Biochemist: The target is bacterial 2,3,4,5-tetrahydropyridine-2,6-dicarboxylate N-acetyltransferase: MIRADLNSIEIGSFTNIQDLSVLHVETSHPMKIGSHVSVGHRAILHGCTIEDKVLIGMGAIIMNGAKIGEGSVIGAGALVTENAVIPPRSLVIGFPGKIRRNVSDEELAQIESAAKSYAETAMGYFEA

The starting minibinder is: SHLEPKSLEEMREMLKELAEEELEKRGGEILAVDEEETKDASIVTIVMRDKNGEIHILVMIRKN

In silico complex, binder last:
Amino acid sequence: MIRADLNSIEIGSFTNIQDLSVLHVETSHPMKIGSHVSVGHRAILHGCTIEDKVLIGMGAIIMNGAKIGEGSVIGAGALVTENAVIPPRSLVIGFPGKIRRNVSDEELAQIESAAKSYAETAMGYFEA
Amino acid sequence: SHLEPKSLEEMREMLKELAEEELEKRGGEILAVDEEETKDASIVTIVMRDKNGEIHILVMIRKN
């Protein structure tokens, strides 16, 4: 019996993953999640890299090899496709996800300051 | 918290359904199911091998 090796998943400090989110890694696609990241409930994260201060909306799907740049927001239910490279401070919305605008300094400060329930509150703010 | 977390048993069942759906698409088998409770989280882990020999690790987390 092969025991799961959690060294394939790295998660930084002050990062919050909400209930029922699933991390799905493959040996060829490990996962790294930075610090001050918020992941909304029922998200599905494949073997991806998520930089610091990123917000992943509830129900979002991040595919293998995707890289989410620092300070970015992935909208609720958005799909970030395989090997996508999302620049820092990008707002991504849709299925499939498209970059719609940059994340402002004020919005970034909100990501950093509203940790525990941030995914739900911040999604309302950003989806306007 | 104001959210009612699901039990480890419910988390296990949900994650097994996802794993079985993956195996219908990919082929292969579940190798292990593990449940862990820490002071910060409840964690369910499923390890599976697809028909090409690739190992998949699925982890479902509930904070608190």

Structural biologist: Every structure and binding outcome here comes from computation, not experiment.

Biochemist: How does the candidate p.Val47Tyr + p.Val59Ile fare?

Structural biologist: It ranks higher and becomes the working design. Binder position 47, in strand 2, has no steady target contact before or after, while 59, in strand 3, keeps its backbone hydrogen bonding to target Leu23. The contacts don't explain the gain, and neither swap can take sole credit.

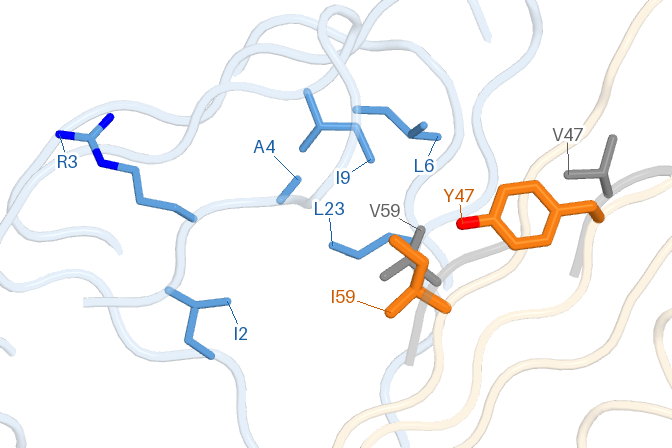
The p.Val47Tyr + p.Val59Ile swaps near target Ile2, Arg3 and Leu23, with old side chains gray, new ones orange and target residues blue. Dashes in these pictures mark polar contacts in a single prediction; a bond that most other predictions lack is treated as absent in the text.

Biochemist: What about p.Leu58Ala, in strand 3?

Structural biologist: It is expected to hurt. Leucine rests against target His24, whereas alanine only grazes that residue and its neighbors. A methyl group is probably too small to cover the ring.

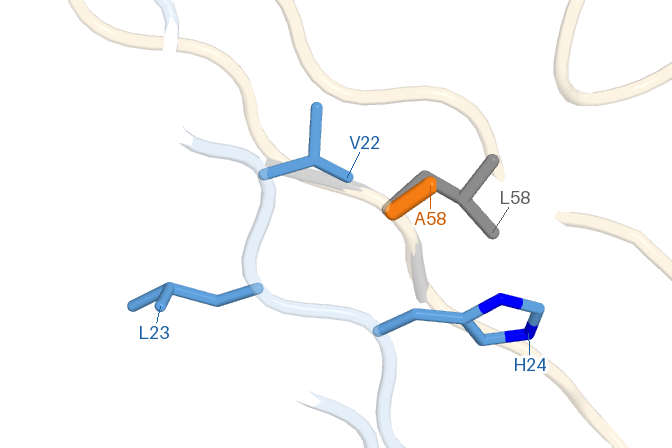
The p.Leu58Ala swap beside target Val22, Leu23 and His24.

Biochemist: And p.Ile61Met, further along that strand?

Structural biologist: That is predicted to be advantageous, so it is carried forward. Both residues touch target Ile2 and pair with the backbone of target Leu20. With the same contacts, the reason is uncertain, though flexible methionine may fit this hydrophobic spot more comfortably.

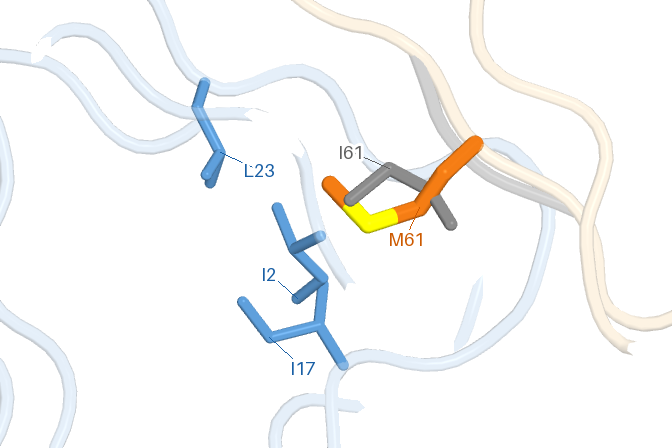
The p.Ile61Met swap among target Ile2, Ile17 and Leu23.

Biochemist: What happens with p.Asp34Phe + p.Glu54Asn?

Structural biologist: The pair ranks far lower, and the binder can no longer be placed reliably. Binder Asp34, in strand 1, has no steady target contact. Binder Glu54, in strand 3, lies against target Glu26 and Thr27 and hydrogen-bonds to target Ser28. Shorter asparagine might not reach as well, but either swap could be responsible.

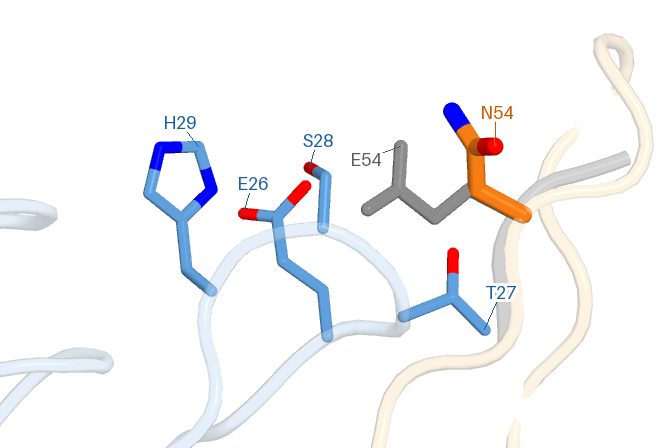
The p.Glu54Asn swap near target Glu26, Thr27 and Ser28.

Biochemist: How about p.Tyr47Asp?

Structural biologist: It is predicted to be severely damaging, leaving no trustworthy binding geometry. Binder Tyr47 has no steady target contact to lose. Aspartate is a poor strand former, so it may unsettle the binder's own sheet.

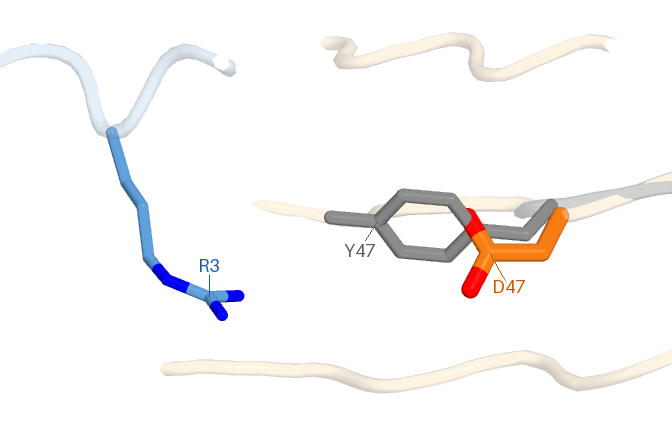
The p.Tyr47Asp variant laid onto the earlier design's pose, near target Arg3.

Biochemist: And p.His56Val + p.Ile59Val, both in strand 3?

Structural biologist: This candidate is predicted to bind much worse. Binder His56 hydrogen-bonds to target His24 and leans on target Glu26, while valine has no polar group and hardly reaches either. Binder Val59 keeps the backbone pairing with target Leu23 and also nestles against it. Elsewhere, binder Asp40 meets target Phe126 and binder Ile55 meets target Thr27, but binder Met60 loses target Val22. The missing histidine is a plausible cause, though not an isolated one.

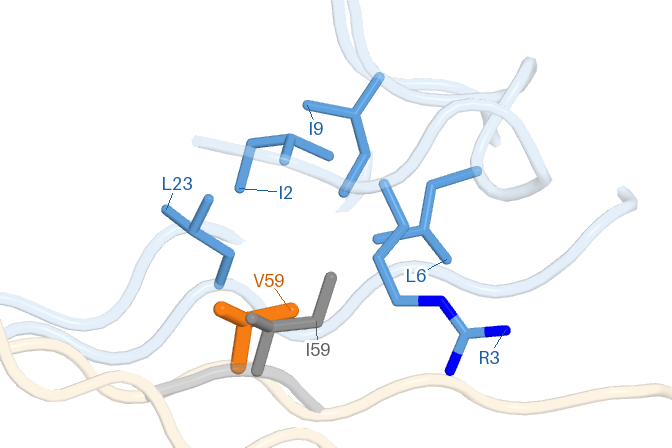
The p.Ile59Val swap near target Ile2, Ile9 and Leu23.

Biochemist: What does p.Glu54Tyr do?

Structural biologist: It is expected to reduce affinity. Tyrosine still touches target Thr27 but gives up the hydrogen bonds to target Ser28, and binder Arg26 loses its salt bridge to target Glu26. Those polar links seem to outweigh any relief from removing a negative charge beside that glutamate.

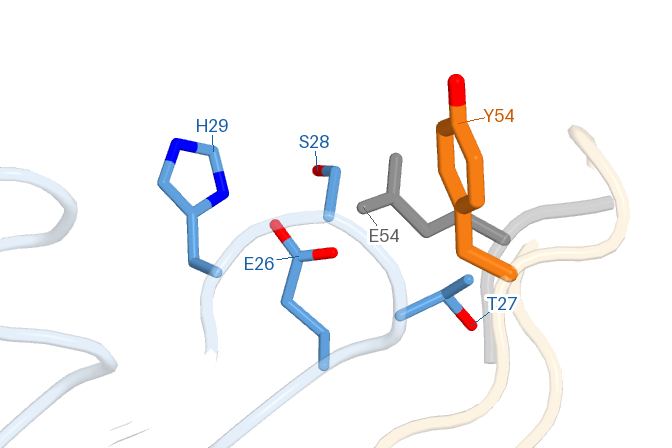
The p.Glu54Tyr swap beside target Glu26, Thr27 and Ser28.

Biochemist: And p.Met61Leu?

Structural biologist: It is predicted to be tolerated, with no real gain, so methionine stays. Leucine keeps the contacts with target Ile2 and the Leu20 backbone, and adds target Leu23. Unlike isoleucine, neither leucine nor methionine branches next to the backbone, which may suit this site.

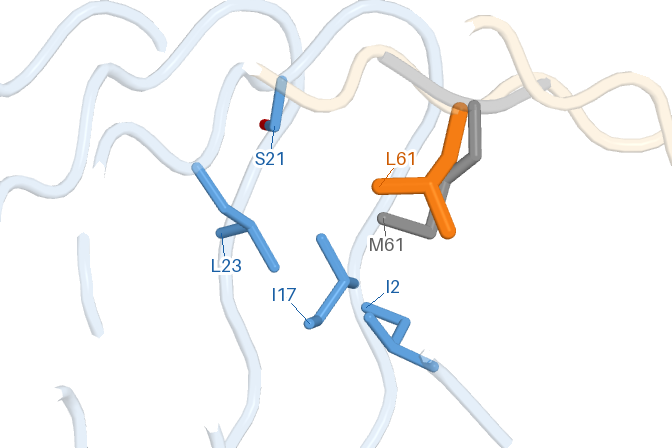
The p.Met61Leu swap among target Ile2, Ile17 and Leu23.

Biochemist: What about p.Ile57His, in strand 3?

Structural biologist: It ranks about level and isn't adopted. Histidine loses isoleucine's packing against target Asp5 and Val25 but preserves the backbone pairing with Val25. That pairing may matter more than the side chain.

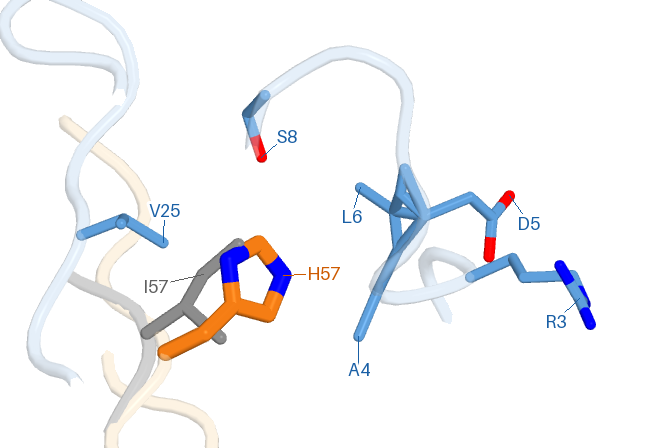
The p.Ile57His swap near target Asp5 and Val25.

Biochemist: How does p.Arg26Lys + p.Met48Lys compare?

Structural biologist: It ranks lower. Binder Arg26, in a loop, forms a salt bridge with target Glu26, which lysine fails to hold despite its matching charge. Binder position 48, in strand 2, only brushes target His24 either way. Binder Glu54 gains contacts with target Thr27 and Ser28, but binder Glu22 leaves target His24, and binder Asp50 comes close to the like-charged target Glu26. Poorer charge pairing may contribute, though the swaps can't be separated.

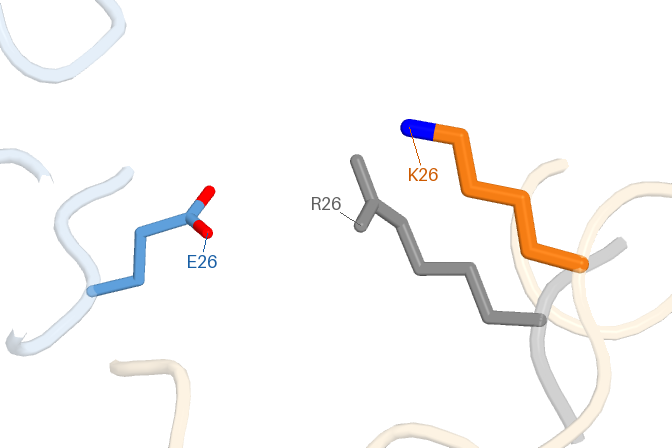
The p.Arg26Lys swap near target Glu26.

Biochemist: And p.Leu3Phe, in the binder's opening loop?

Structural biologist: It is predicted to be neutral, so leucine remains. Leucine's backbone hydrogen-bonds to target Arg42, while phenylalanine makes only glancing contact. That link appears dispensable.

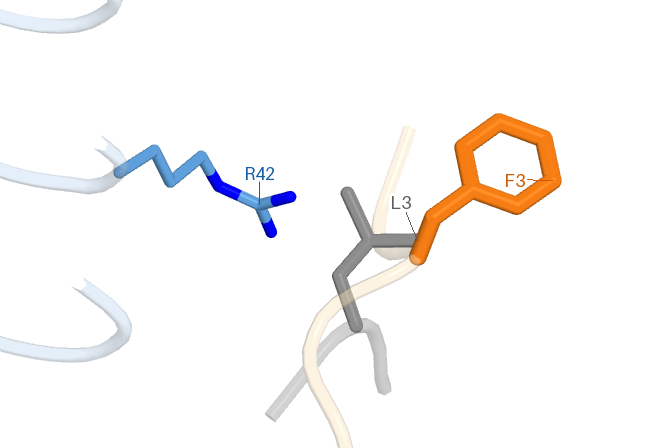
The p.Leu3Phe swap beside target Arg42.

Biochemist: What comes of p.Asp34Leu?

Structural biologist: It is predicted to bind worse. Neither residue touches the target steadily, so the contacts offer no explanation.

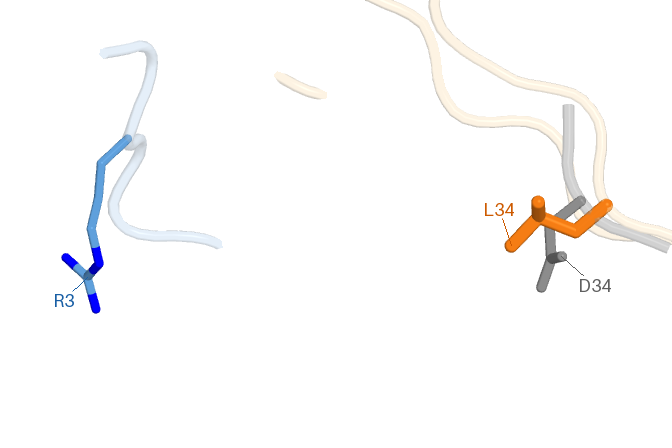
The p.Asp34Leu swap, shown with target Arg3.

Biochemist: And p.Tyr47Asp + p.Ile55His?

Structural biologist: Together they are expected to hurt badly, and no dependable pose emerges. In the working design, binder Ile55, in strand 3, hydrogen-bonds through its backbone to target Thr27. Since p.Tyr47Asp alone has a similar effect, this says little about histidine.

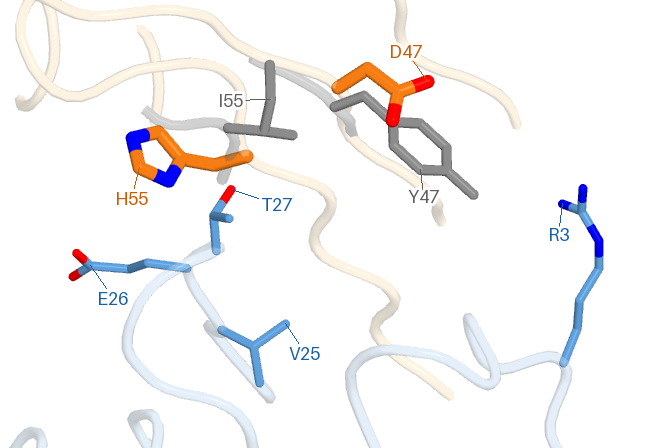
The p.Tyr47Asp + p.Ile55His variant laid onto the earlier design's pose, near target Arg3 and Thr27.

Biochemist: How about p.His56Ile + p.Leu58Asn?

Structural biologist: That is predicted to be damaging. Binder Ile56 loses histidine's hydrogen bond to target His24 and only skims target Glu26. Binder Asn58 trades leucine's packing against target His24 for a hydrogen bond, and touches target Val22. The new bond apparently cannot make up for the combined losses.

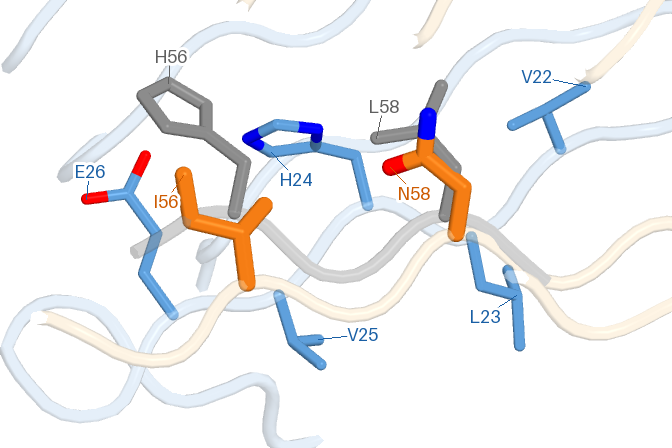
The p.His56Ile + p.Leu58Asn swaps along target Val22, His24 and Glu26.

Biochemist: What about p.Glu54Leu + p.Met60Lys?

Structural biologist: The candidate ranks much lower, with its placement left uncertain. Leucine's side chain cannot make binder Glu54's hydrogen bonds to target Ser28. Lysine puts a charge where binder Met60, in strand 3, covers the hydrophobic target Leu20 and Val22. Either mismatch could be to blame.

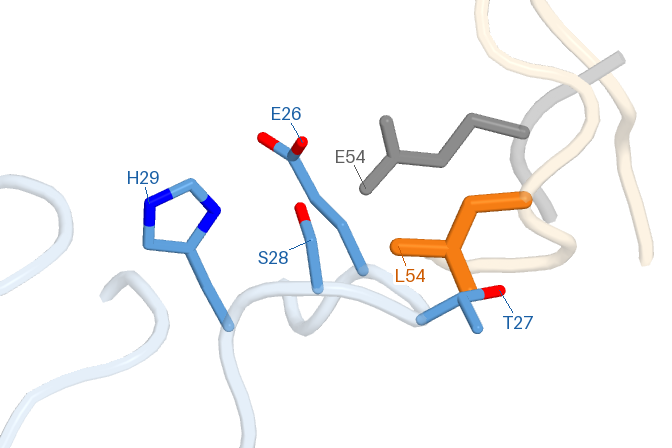
The p.Glu54Leu swap near target Glu26, Thr27 and Ser28, with the variant laid onto the earlier design's pose.

Biochemist: And p.Ile55Gln?

Structural biologist: It is expected to enhance affinity and joins the working design. The backbone hydrogen bonds to target Thr27 persist, and binder Ile57 gains contact with target Leu6. Glutamine itself adds no new contact, so the benefit may be indirect, perhaps a shift in how the strand sits.

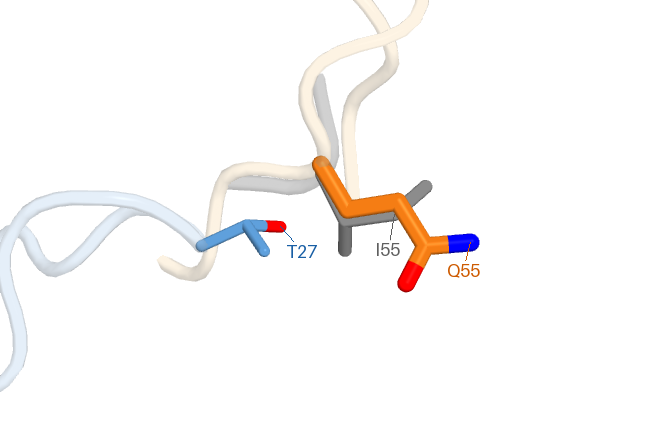
The p.Ile55Gln swap beside target Thr27.

Biochemist: What does p.Leu58His + p.Arg62Val do?

Structural biologist: It is predicted to bind far worse. Binder position 58 still lies against target His24. Binder Val62, in strand 3, touches target Asp19 as arginine does, and adds target Leu20. Binder Leu18 gains target Val22, while binder Ile57 loses target Leu6 and binder Met61 loses target Ile17. Removing a positive charge beside an aspartate could be costly, but neither swap is isolated.

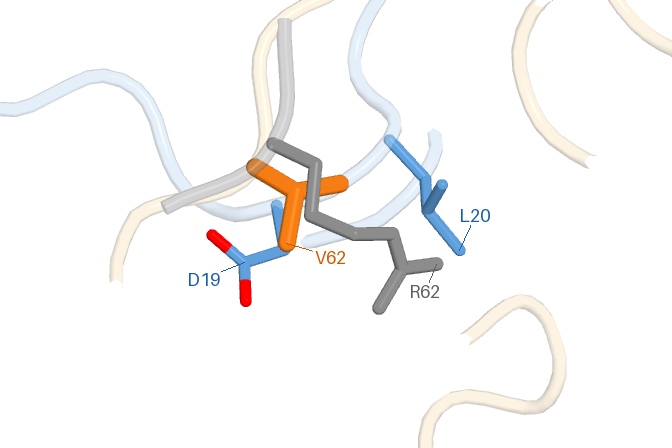
The p.Arg62Val swap near target Asp19 and Leu20.

Biochemist: And p.Leu18Phe + p.Leu58Tyr?

Structural biologist: The pair is expected to help, and both swaps are kept. In helix 1, binder Leu18 scarcely reaches target Val22, whereas phenylalanine settles against both Val22 and Ile44 of the target. Binder Tyr58 keeps the packing against target His24 and adds a hydrogen bond. Binder His56 also gains packing there, although binder Glu22 loses it and binder Met60 leaves target Val22. The larger rings plausibly fill this surface better, but their separate contributions are unknown.

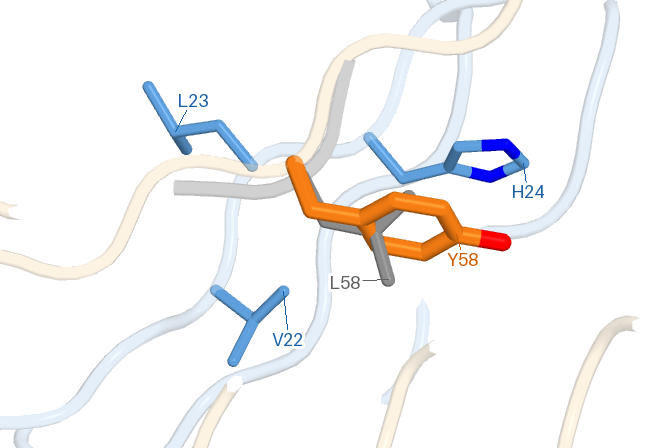
The p.Leu58Tyr swap beside target Val22, Leu23 and His24.

Biochemist: Which design comes out best overall?

Structural biologist: That one, which ranks far higher than the start and has a confidently predicted interface. It carries p.Leu18Phe + p.Val47Tyr + p.Ile55Gln + p.Leu58Tyr + p.Val59Ile + p.Ile61Met: SHLEPKSLEEMREMLKEFAEEELEKRGGEILAVDEEETKDASIVTIYMRDKNGEQHIYIMMRKN

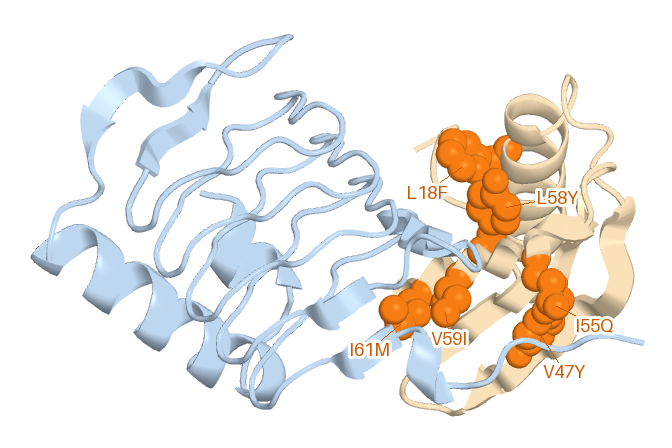
The whole final complex, with the target pale blue, the binder pale orange and side chains that differ from the start as orange spheres.

Biochemist: So what does this target want from a binder?

Structural biologist: The predictions favor a strand that pairs with the target backbone at Thr27, Val25, Leu23 and Leu20, through binder positions 55, 57, 59 and 61. Along it, they favor glutamine at 55 and methionine or leucine at 61, and accept isoleucine or histidine at 57.

On the polar side, the favored pattern has binder Glu54 bonding to target Ser28, binder His56 and Tyr58 around target His24, and arginines at 26 and 62 for target Glu26 and Asp19. On the hydrophobic side, binder Leu15, Phe18 and Met60 cover target Leu20, Val22 and Ile44, while binder Tyr47 rests against target Arg3 in the final model. Several of these preferences come only from paired swaps and remain tentative.

The predictions argue against alanine at 58, tyrosine at 54 and, less directly, aliphatic residues at 56. They also disfavor aspartate at 47 and leucine at 34, so even a position without steady target contact is not necessarily free to change.